The target is a bacterial dinitrogenase iron-molybdenum cofactor biosynthesis domain-containing protein.

Target sequence: MNSKNRSPHIKHASWGRLEIDGKAEPYKDAKLFPGGSRDWNWRETGTSHNPGIQISDVQELLDHGATIVVLSRGMAECLQVPRETLDFLKKRQITAHVLPTKEAVALYNKLSETEPVGGLFHTTC

Starting minibinder: SLKERLEELLEEIKEFFERNGKDPEAVREFRRKYRKIHEEMEEEVPFLSEEEQEEVFELMKQIFRLVFVDN

This is the structural model for those sequences.
Amino acid sequence: MNSKNRSPHIKHASWGRLEIDGKAEPYKDAKLFPGGSRDWNWRETGTSHNPGIQISDVQELLDHGATIVVLSRGMAECLQVPRETLDFLKKRQITAHVLPTKEAVALYNKLSETEPVGGLFHTTC
Amino acid sequence: SLKERLEELLEEIKEFFERNGKDPEAVREFRRKYRKIHEEMEEEVPFLSEEEQEEVFELMKQIFRLVFVDN
């Protein structure tokens, strides 16, 4: 695994806050992928808690080379993941893990050691 | 408290739906009440212990499912 394209490590996660190693400013909602991270702005794709994470939300993770994605459902599991989004990933042979945020952070960090993992992190409900 | 308010709302919703079914107007009213508490959570949750946060998150999950998902 080339360290230059490694998925970034999550330093800390708490309500409304996701801190990334090497980044001075935390995120509230974040996209993480091999080689980088950025704010996850739900207005870009029209995402809401229900029906949930859109195909367009996950596409950027794949564009950066993720072959495994971790999709957080929020701290209170209010963020849904539509069947269409999961089917889209399955057809492209991308492994998807759907978890509450704290568990998603833990799994993502474990996978980031050895895999080109992407993640969507919602740190409130 | 936030926990008590969520417990009261959850019980109110369960009792109403049990007696009356998922009346669309009632669902809209419960959604409004839920959204108001959600706004308050952003200010209150950081001051709760981890244990208290988990209790609140579970209540929020149950209410959300009743008024946004299971309809």

Every structure and every change in binding described here is a computed prediction, not a measurement.

What happens with F57->L and R65->K? On the binder's third helix, F57 rests against the target's W15, M75 and A76, while R65 sits near the target's R73, a like charge. The mutant scores below the starting design, which remains the baseline. Its position on the target is uncertain, so the new contacts are unknown. Lysine keeps the positive charge, whereas leucine gives up a broad aromatic face, making F57->L the more plausible cause.

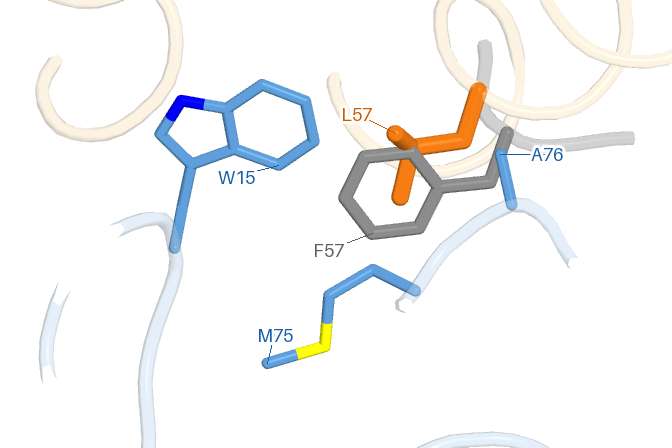
F57->L beside the target's W15, M75 and A76, with the old side chain in gray, the new one in orange and target residues in blue. In every panel, a dashed line is a polar contact in that particular model; a bond that most other predictions lack is treated as absent in the text.

How does F57->L fare when paired with E50->D? The binder's E50, also on helix 3, only grazes the target's K102. This pair comes out behind in the prediction, again without a reliable placement. Aspartate keeps the negative charge on a shorter arm. The change shared by both mutants is F57->L, which adds to the suspicion that the ring matters, though it is never tested alone.

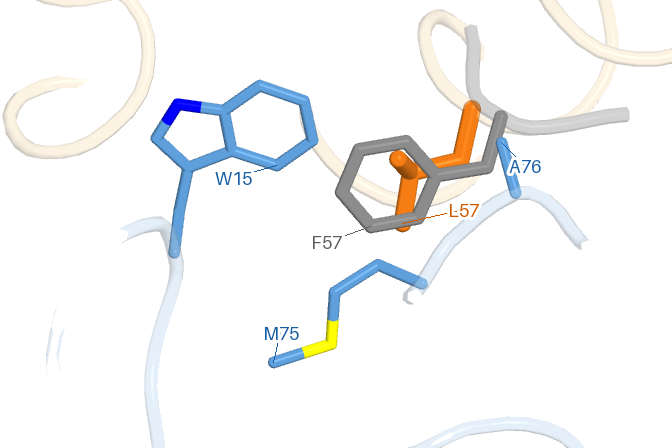
F57->L with the target's W15, M75 and A76.

What about E50->L with F64->M? E50 has its faint contact with K102, and the binder's F64, further along helix 3, lies against the target's H49, C78 and Q80. Predicted affinity decreases, and no dependable binding arrangement emerges. Leucine cannot pair with a lysine's charge, and flexible methionine may fill the space less well than a rigid ring. Either could be responsible.

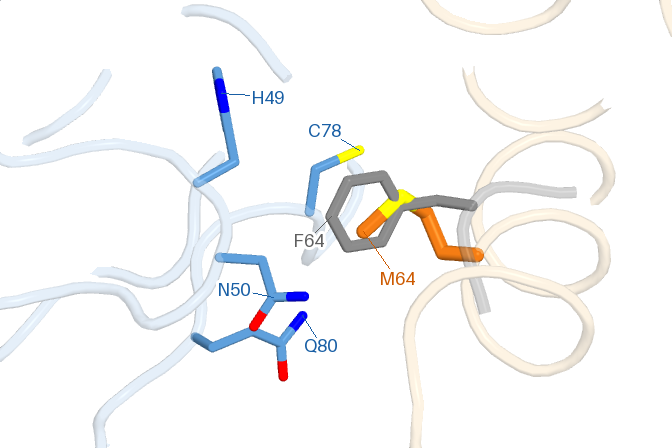
F64->M with the target's H49, N50, C78 and Q80.

What do Y34->F and V69->L do? The binder's Y34, on helix 2, just brushes the target's C78, and V69, in the loop after helix 3, just brushes the target's Q80. The mutant is a far better predicted binder and becomes the baseline. L69 now nestles against the target's N50 and Q80, while F34 has no consistent contact. Elsewhere, the binder's M60 meets the target's A76, and F64 lets go of Q80. Leucine's extra reach is the visible gain, but removing the tyrosine hydroxyl may also help.

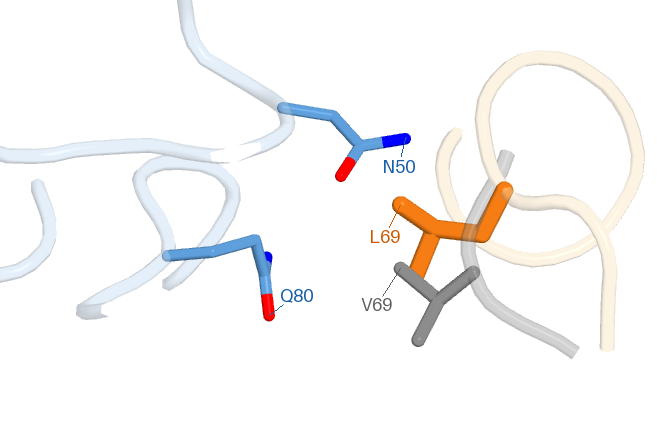
V69->L with the target's N50 and Q80.

What is the effect of V45->M and F64->Y? The binder's V45, on helix 2, leans on the target's W15, and F64 now touches H49 and C78. The mutant scores far below the baseline. M45 still meets W15. Y64 hydrogen-bonds to the backbone of C78 but leaves H49, and the binder's F68 and L69 both lose the target's N50. R65 also moves away from R73. The added hydroxyl may shift this end of the helix, trading several contacts for one bond, although the longer M45 could contribute too.

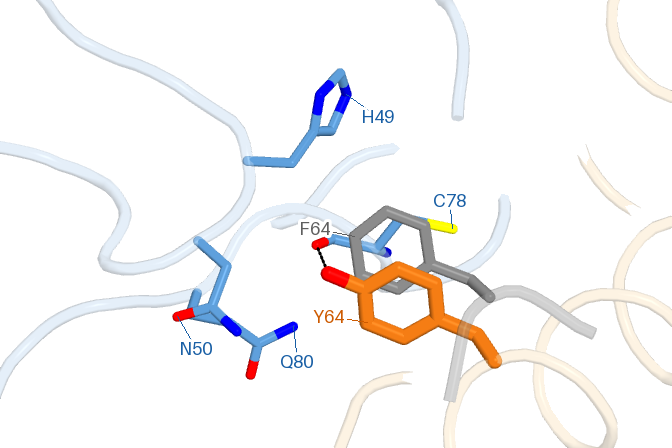
F64->Y with the target's H49, N50, C78 and Q80.

How does the binder respond to F57->M and F68->R? F57 covers W15, M75 and A76, and F68, at the end of helix 3, makes a backbone hydrogen bond with the target's N50. Predicted affinity decreases sharply, and the binder cannot be placed with confidence. Methionine is hydrophobic but lacks a flat face, while arginine adds positive charge near the binder's own R65. Losing two rings at once leaves their separate roles unresolved.

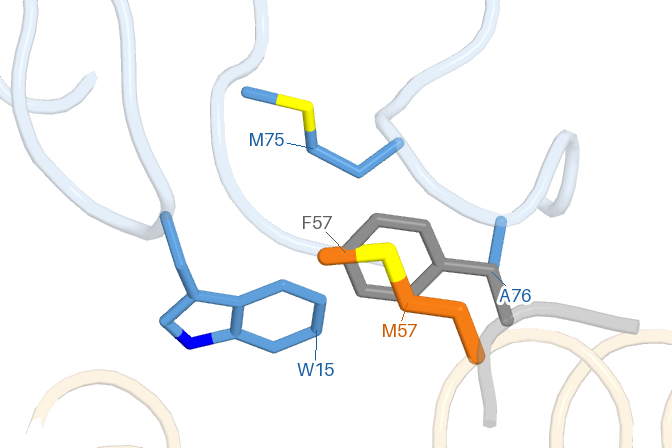
F57->M with the target's W15, M75 and A76.

And F68->V together with L69->Q? Both residues hold the target's N50, and L69 also touches Q80. This mutant comes out far behind in the prediction. V68 touches N50 without the hydrogen bond, and Q69 finds no lasting partner. F64 swaps H49 for Q80, R65 leaves R73, and the binder's M41 picks up the target's C125. Although N50 and Q80 are polar, they seem to suit a hydrophobic neighbor here, perhaps because it can lie along their side chains.

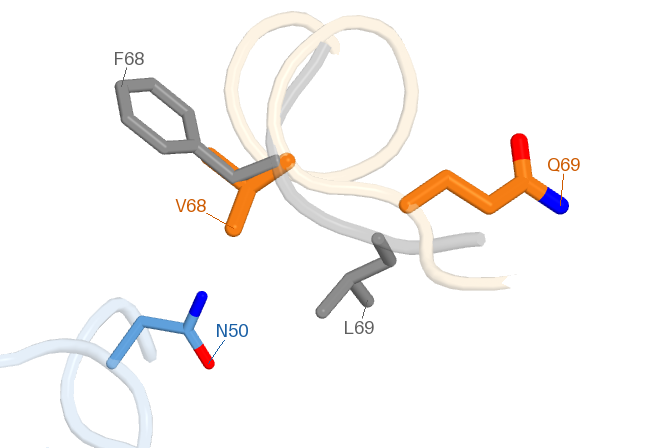
L69->Q and F68->V near the target's N50, with the old binder laid onto the new pose.

Where do E25->K and E42->T lead? Both are on the binder's helix 2, where E25 makes no regular contact with the target and E42 only skims W15. Predicted affinity increases, and both changes join the baseline. K25 remains off the interface and T42 still only skims W15, so the contacts do not explain the gain. Removing two negative charges and adding a positive one could matter, as could having a smaller residue beside the tryptophan.

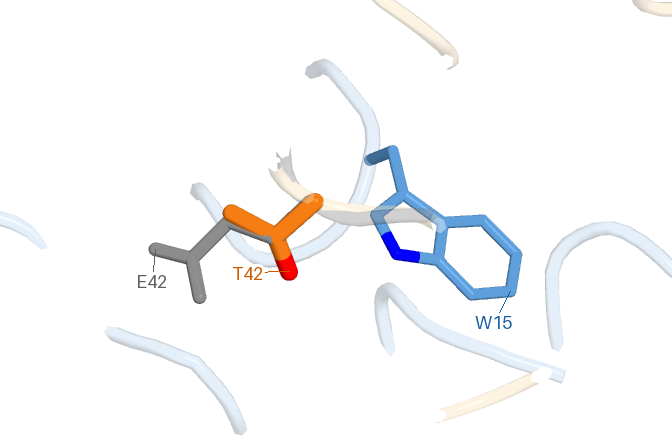
E42->T with the target's W15.

What comes of L6->A and V45->A? The binder's L6, on helix 1, has no stable contact with the target, while V45 presses on W15. The mutant scores above the baseline and replaces it. A45 keeps the W15 contact, and three new ones appear along helix 2: F34 reaches the target's C125, H38 reaches the target's T124, and T42 hydrogen-bonds to W15. A smaller residue at 45 may let the helix settle closer, though an indirect effect of L6->A cannot be excluded.

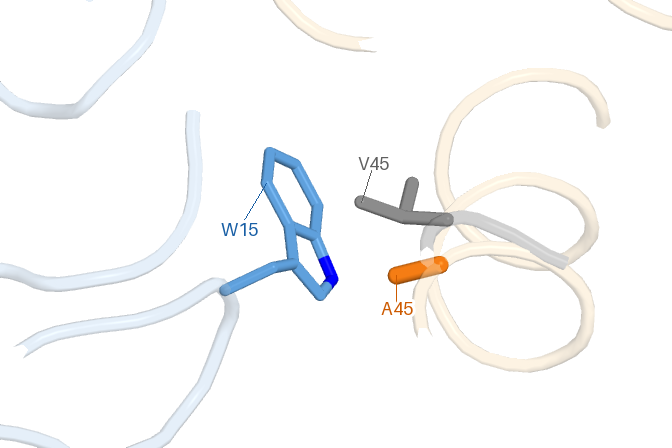
V45->A with the target's W15.

What if the changes are F34->I and M60->Y? In this baseline, F34 touches C125 and M60, on helix 3, touches W15. The result is a much poorer predicted binder. I34 loses steady contact with the target, and Y60 lies against A76, C78 and C125 instead of W15. Isoleucine probably lacks the reach of phenylalanine, and the bulky tyrosine may not fit where methionine did, despite touching more residues.

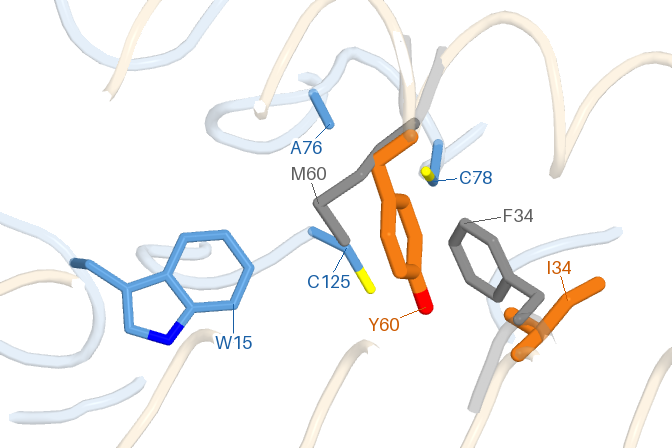
M60->Y and F34->I with the target's W15, A76, C78 and C125.

How do T42->G and M60->F compare with the baseline? Both original residues engage the target's W15, T42 through a hydrogen bond and M60 through hydrophobic contact. The mutant comes out behind in the prediction. F60 stays on W15, but G42 hardly reaches it, and the F34 contact with C125 and the H38 contact with T124 disappear. Glycine has no hydroxyl and tends to loosen a helix, while a ring at 60 might nudge helix 2 away.

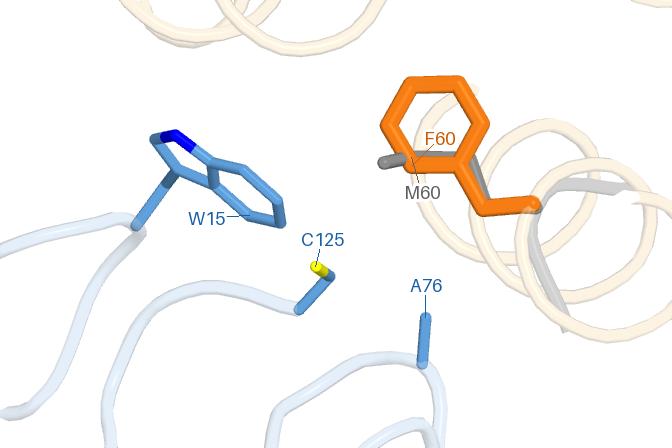
M60->F with the target's W15, A76 and C125.

What follows from V27->A and F57->S? The binder's V27, on helix 2, has no persistent target contact, whereas F57 spans W15, M75 and A76. Predicted affinity decreases steeply. A27 stays away from the target, and S57 only brushes the three residues the ring covered. F34 also loses C125, F68 its bond to N50, and L69 its contact with Q80. Small, polar serine probably leaves a hydrophobic patch unfilled, consistent with the leucine and methionine mutants at this position.

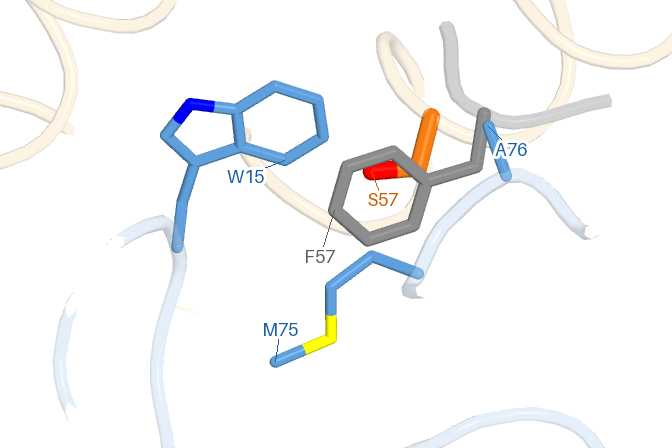
F57->S with the target's W15, M75 and A76.

What does the pair A45->E and K61->D do? A45 sits against W15, and the binder's K61, on helix 3, lies along the target's E77 and forms a salt bridge with it. The mutant scores well below the baseline, with no trustworthy model of its contacts. Aspartate would put a negative charge opposite E77, and glutamate would crowd a charged group against the tryptophan. Both are plausible costs.

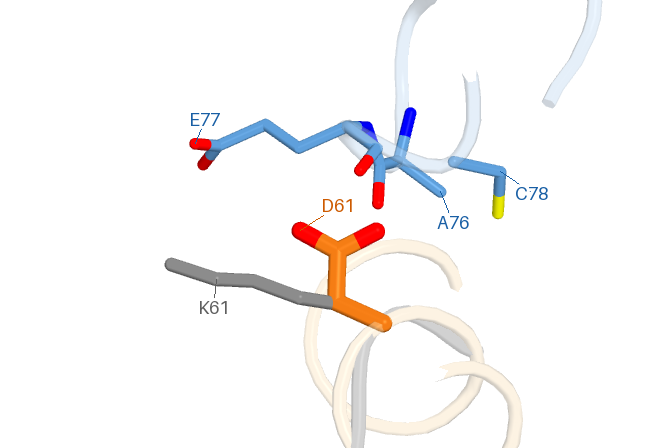
K61->D with the target's A76, E77 and C78, the mutant laid onto the earlier design's pose.

How about F34->Q and E50->R? F34 rests on C125, and E50 by now forms a salt bridge with the target's K102. This is a far poorer predicted binder, and where it sits is unclear. Arginine would turn an attraction to K102 into a repulsion, while glutamine replaces a hydrophobic ring with a polar amide. Their effects cannot be separated.

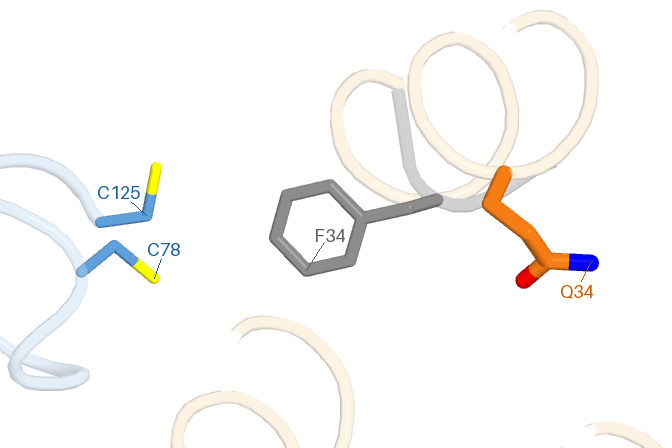
F34->Q with the target's C78 and C125, the mutant laid onto the earlier design's pose.

What changes with T42->I and F68->S? T42 hydrogen-bonds to W15, and F68 has its backbone bond with N50. The mutant falls far behind in the prediction. I42 touches W15 but cannot replace the hydroxyl's bond, and S68 drops out of steady contact. F34 loses C125, A45 loses W15, and K61 no longer lies along E77. New contacts, from H38 and M60 to C125 and from L69 to H49, do not compensate. A backbone bond needs no particular side chain, so its loss here and with valine hints that the F68 ring helps position the helix end.

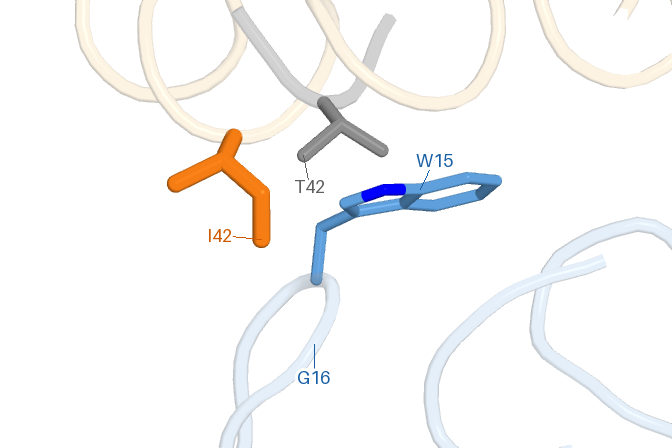
T42->I with the target's W15 and G16.

What is the result of M41->K and F64->L? M41, on helix 2, lies against W15, and F64 against H49 and C78. Predicted affinity decreases greatly, and the complex is too uncertain to read contacts from. Lysine brings a charge into the largely hydrophobic group around W15. Leucine, like methionine before it, may be an inadequate substitute for the ring at 64.

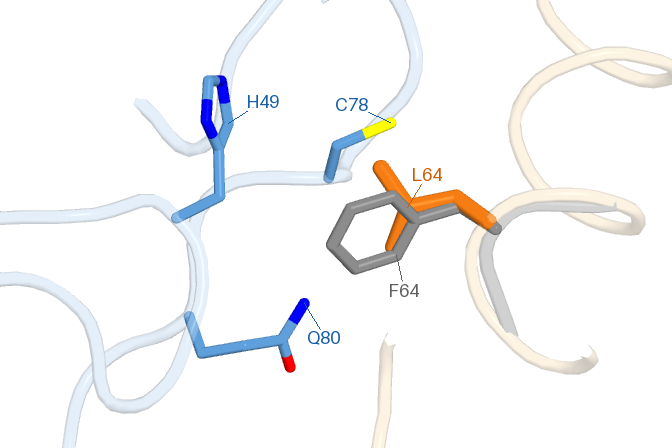
F64->L with the target's H49, C78 and Q80, the mutant laid onto the earlier design's pose.

How do F34->L and A45->I turn out? F34 contacts C125 and A45 contacts W15. The mutant scores far below the baseline. L34 makes no consistent contact. I45 meets W15, as T42 and the binder's P46 now do, but H38 and M41 both lose W15, and H38 loses T124 too. The larger side chain at 45 seems to shift how helix 2 meets the tryptophan, while leucine at 34 may simply fall short of C125.

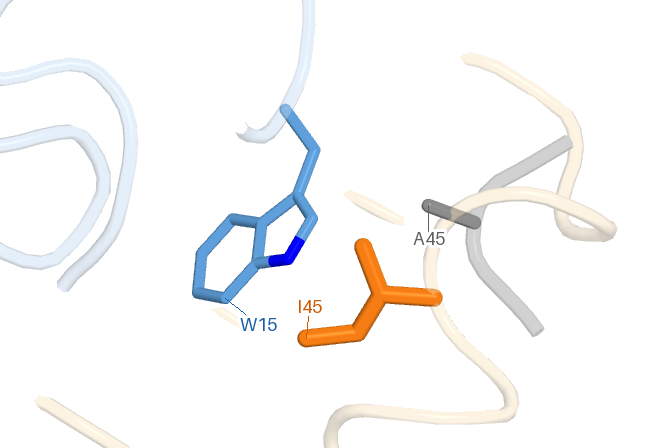
A45->I with the target's W15.

The best design overall carries L6->A, E25->K, Y34->F, E42->T, V45->A and V69->L. It is a far better predicted binder than the starting design, and its interface is modelled with confidence.

Final sequence: SLKERAEELLEEIKEFFERNGKDPKAVREFRRKFRKIHEEMTEEAPFLSEEEQEEVFELMKQIFRLVFLDN

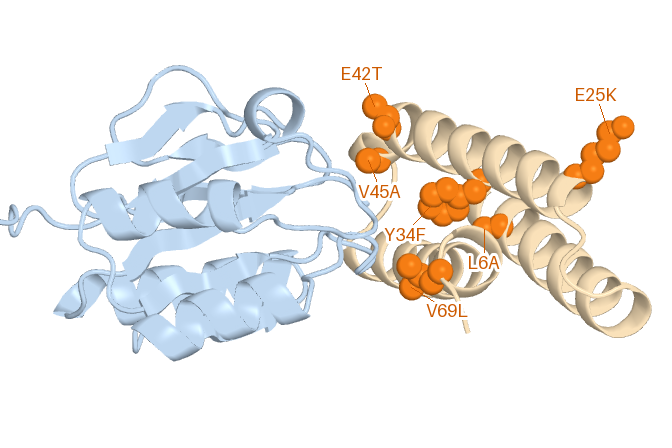
The whole final complex, with the target in pale blue, the binder in pale orange and the side chains that differ from the start as orange spheres.

Since the changes came in pairs, what this target wants from a binder is inferred from patterns. The predictions favor surrounding the target's W15 with the binder's H38, M41, T42, A45, F57 and M60. That means a small residue at 45, a small hydrogen-bonding one at 42, flexible methionines at 41 and 60, and an aromatic ring at 57 that also covers the target's M75 and A76.

Around that center, they favor phenylalanine at 34 against the target's C125, with H38 reaching T124 and C125. Phenylalanine is also preferred at 64, against H49 and C78, and at 68, beside N50, with leucine at 69 against N50 and Q80. The binder's E50 and K61 supply opposite charges for the target's K102 and E77.

The predictions argue against reversing those charges, placing charged residues against W15, enlarging 45, putting a ring at 60, or replacing any of the four interface phenylalanines, even with tyrosine at 64. A new contact appears to be of little value when it displaces the ones around it.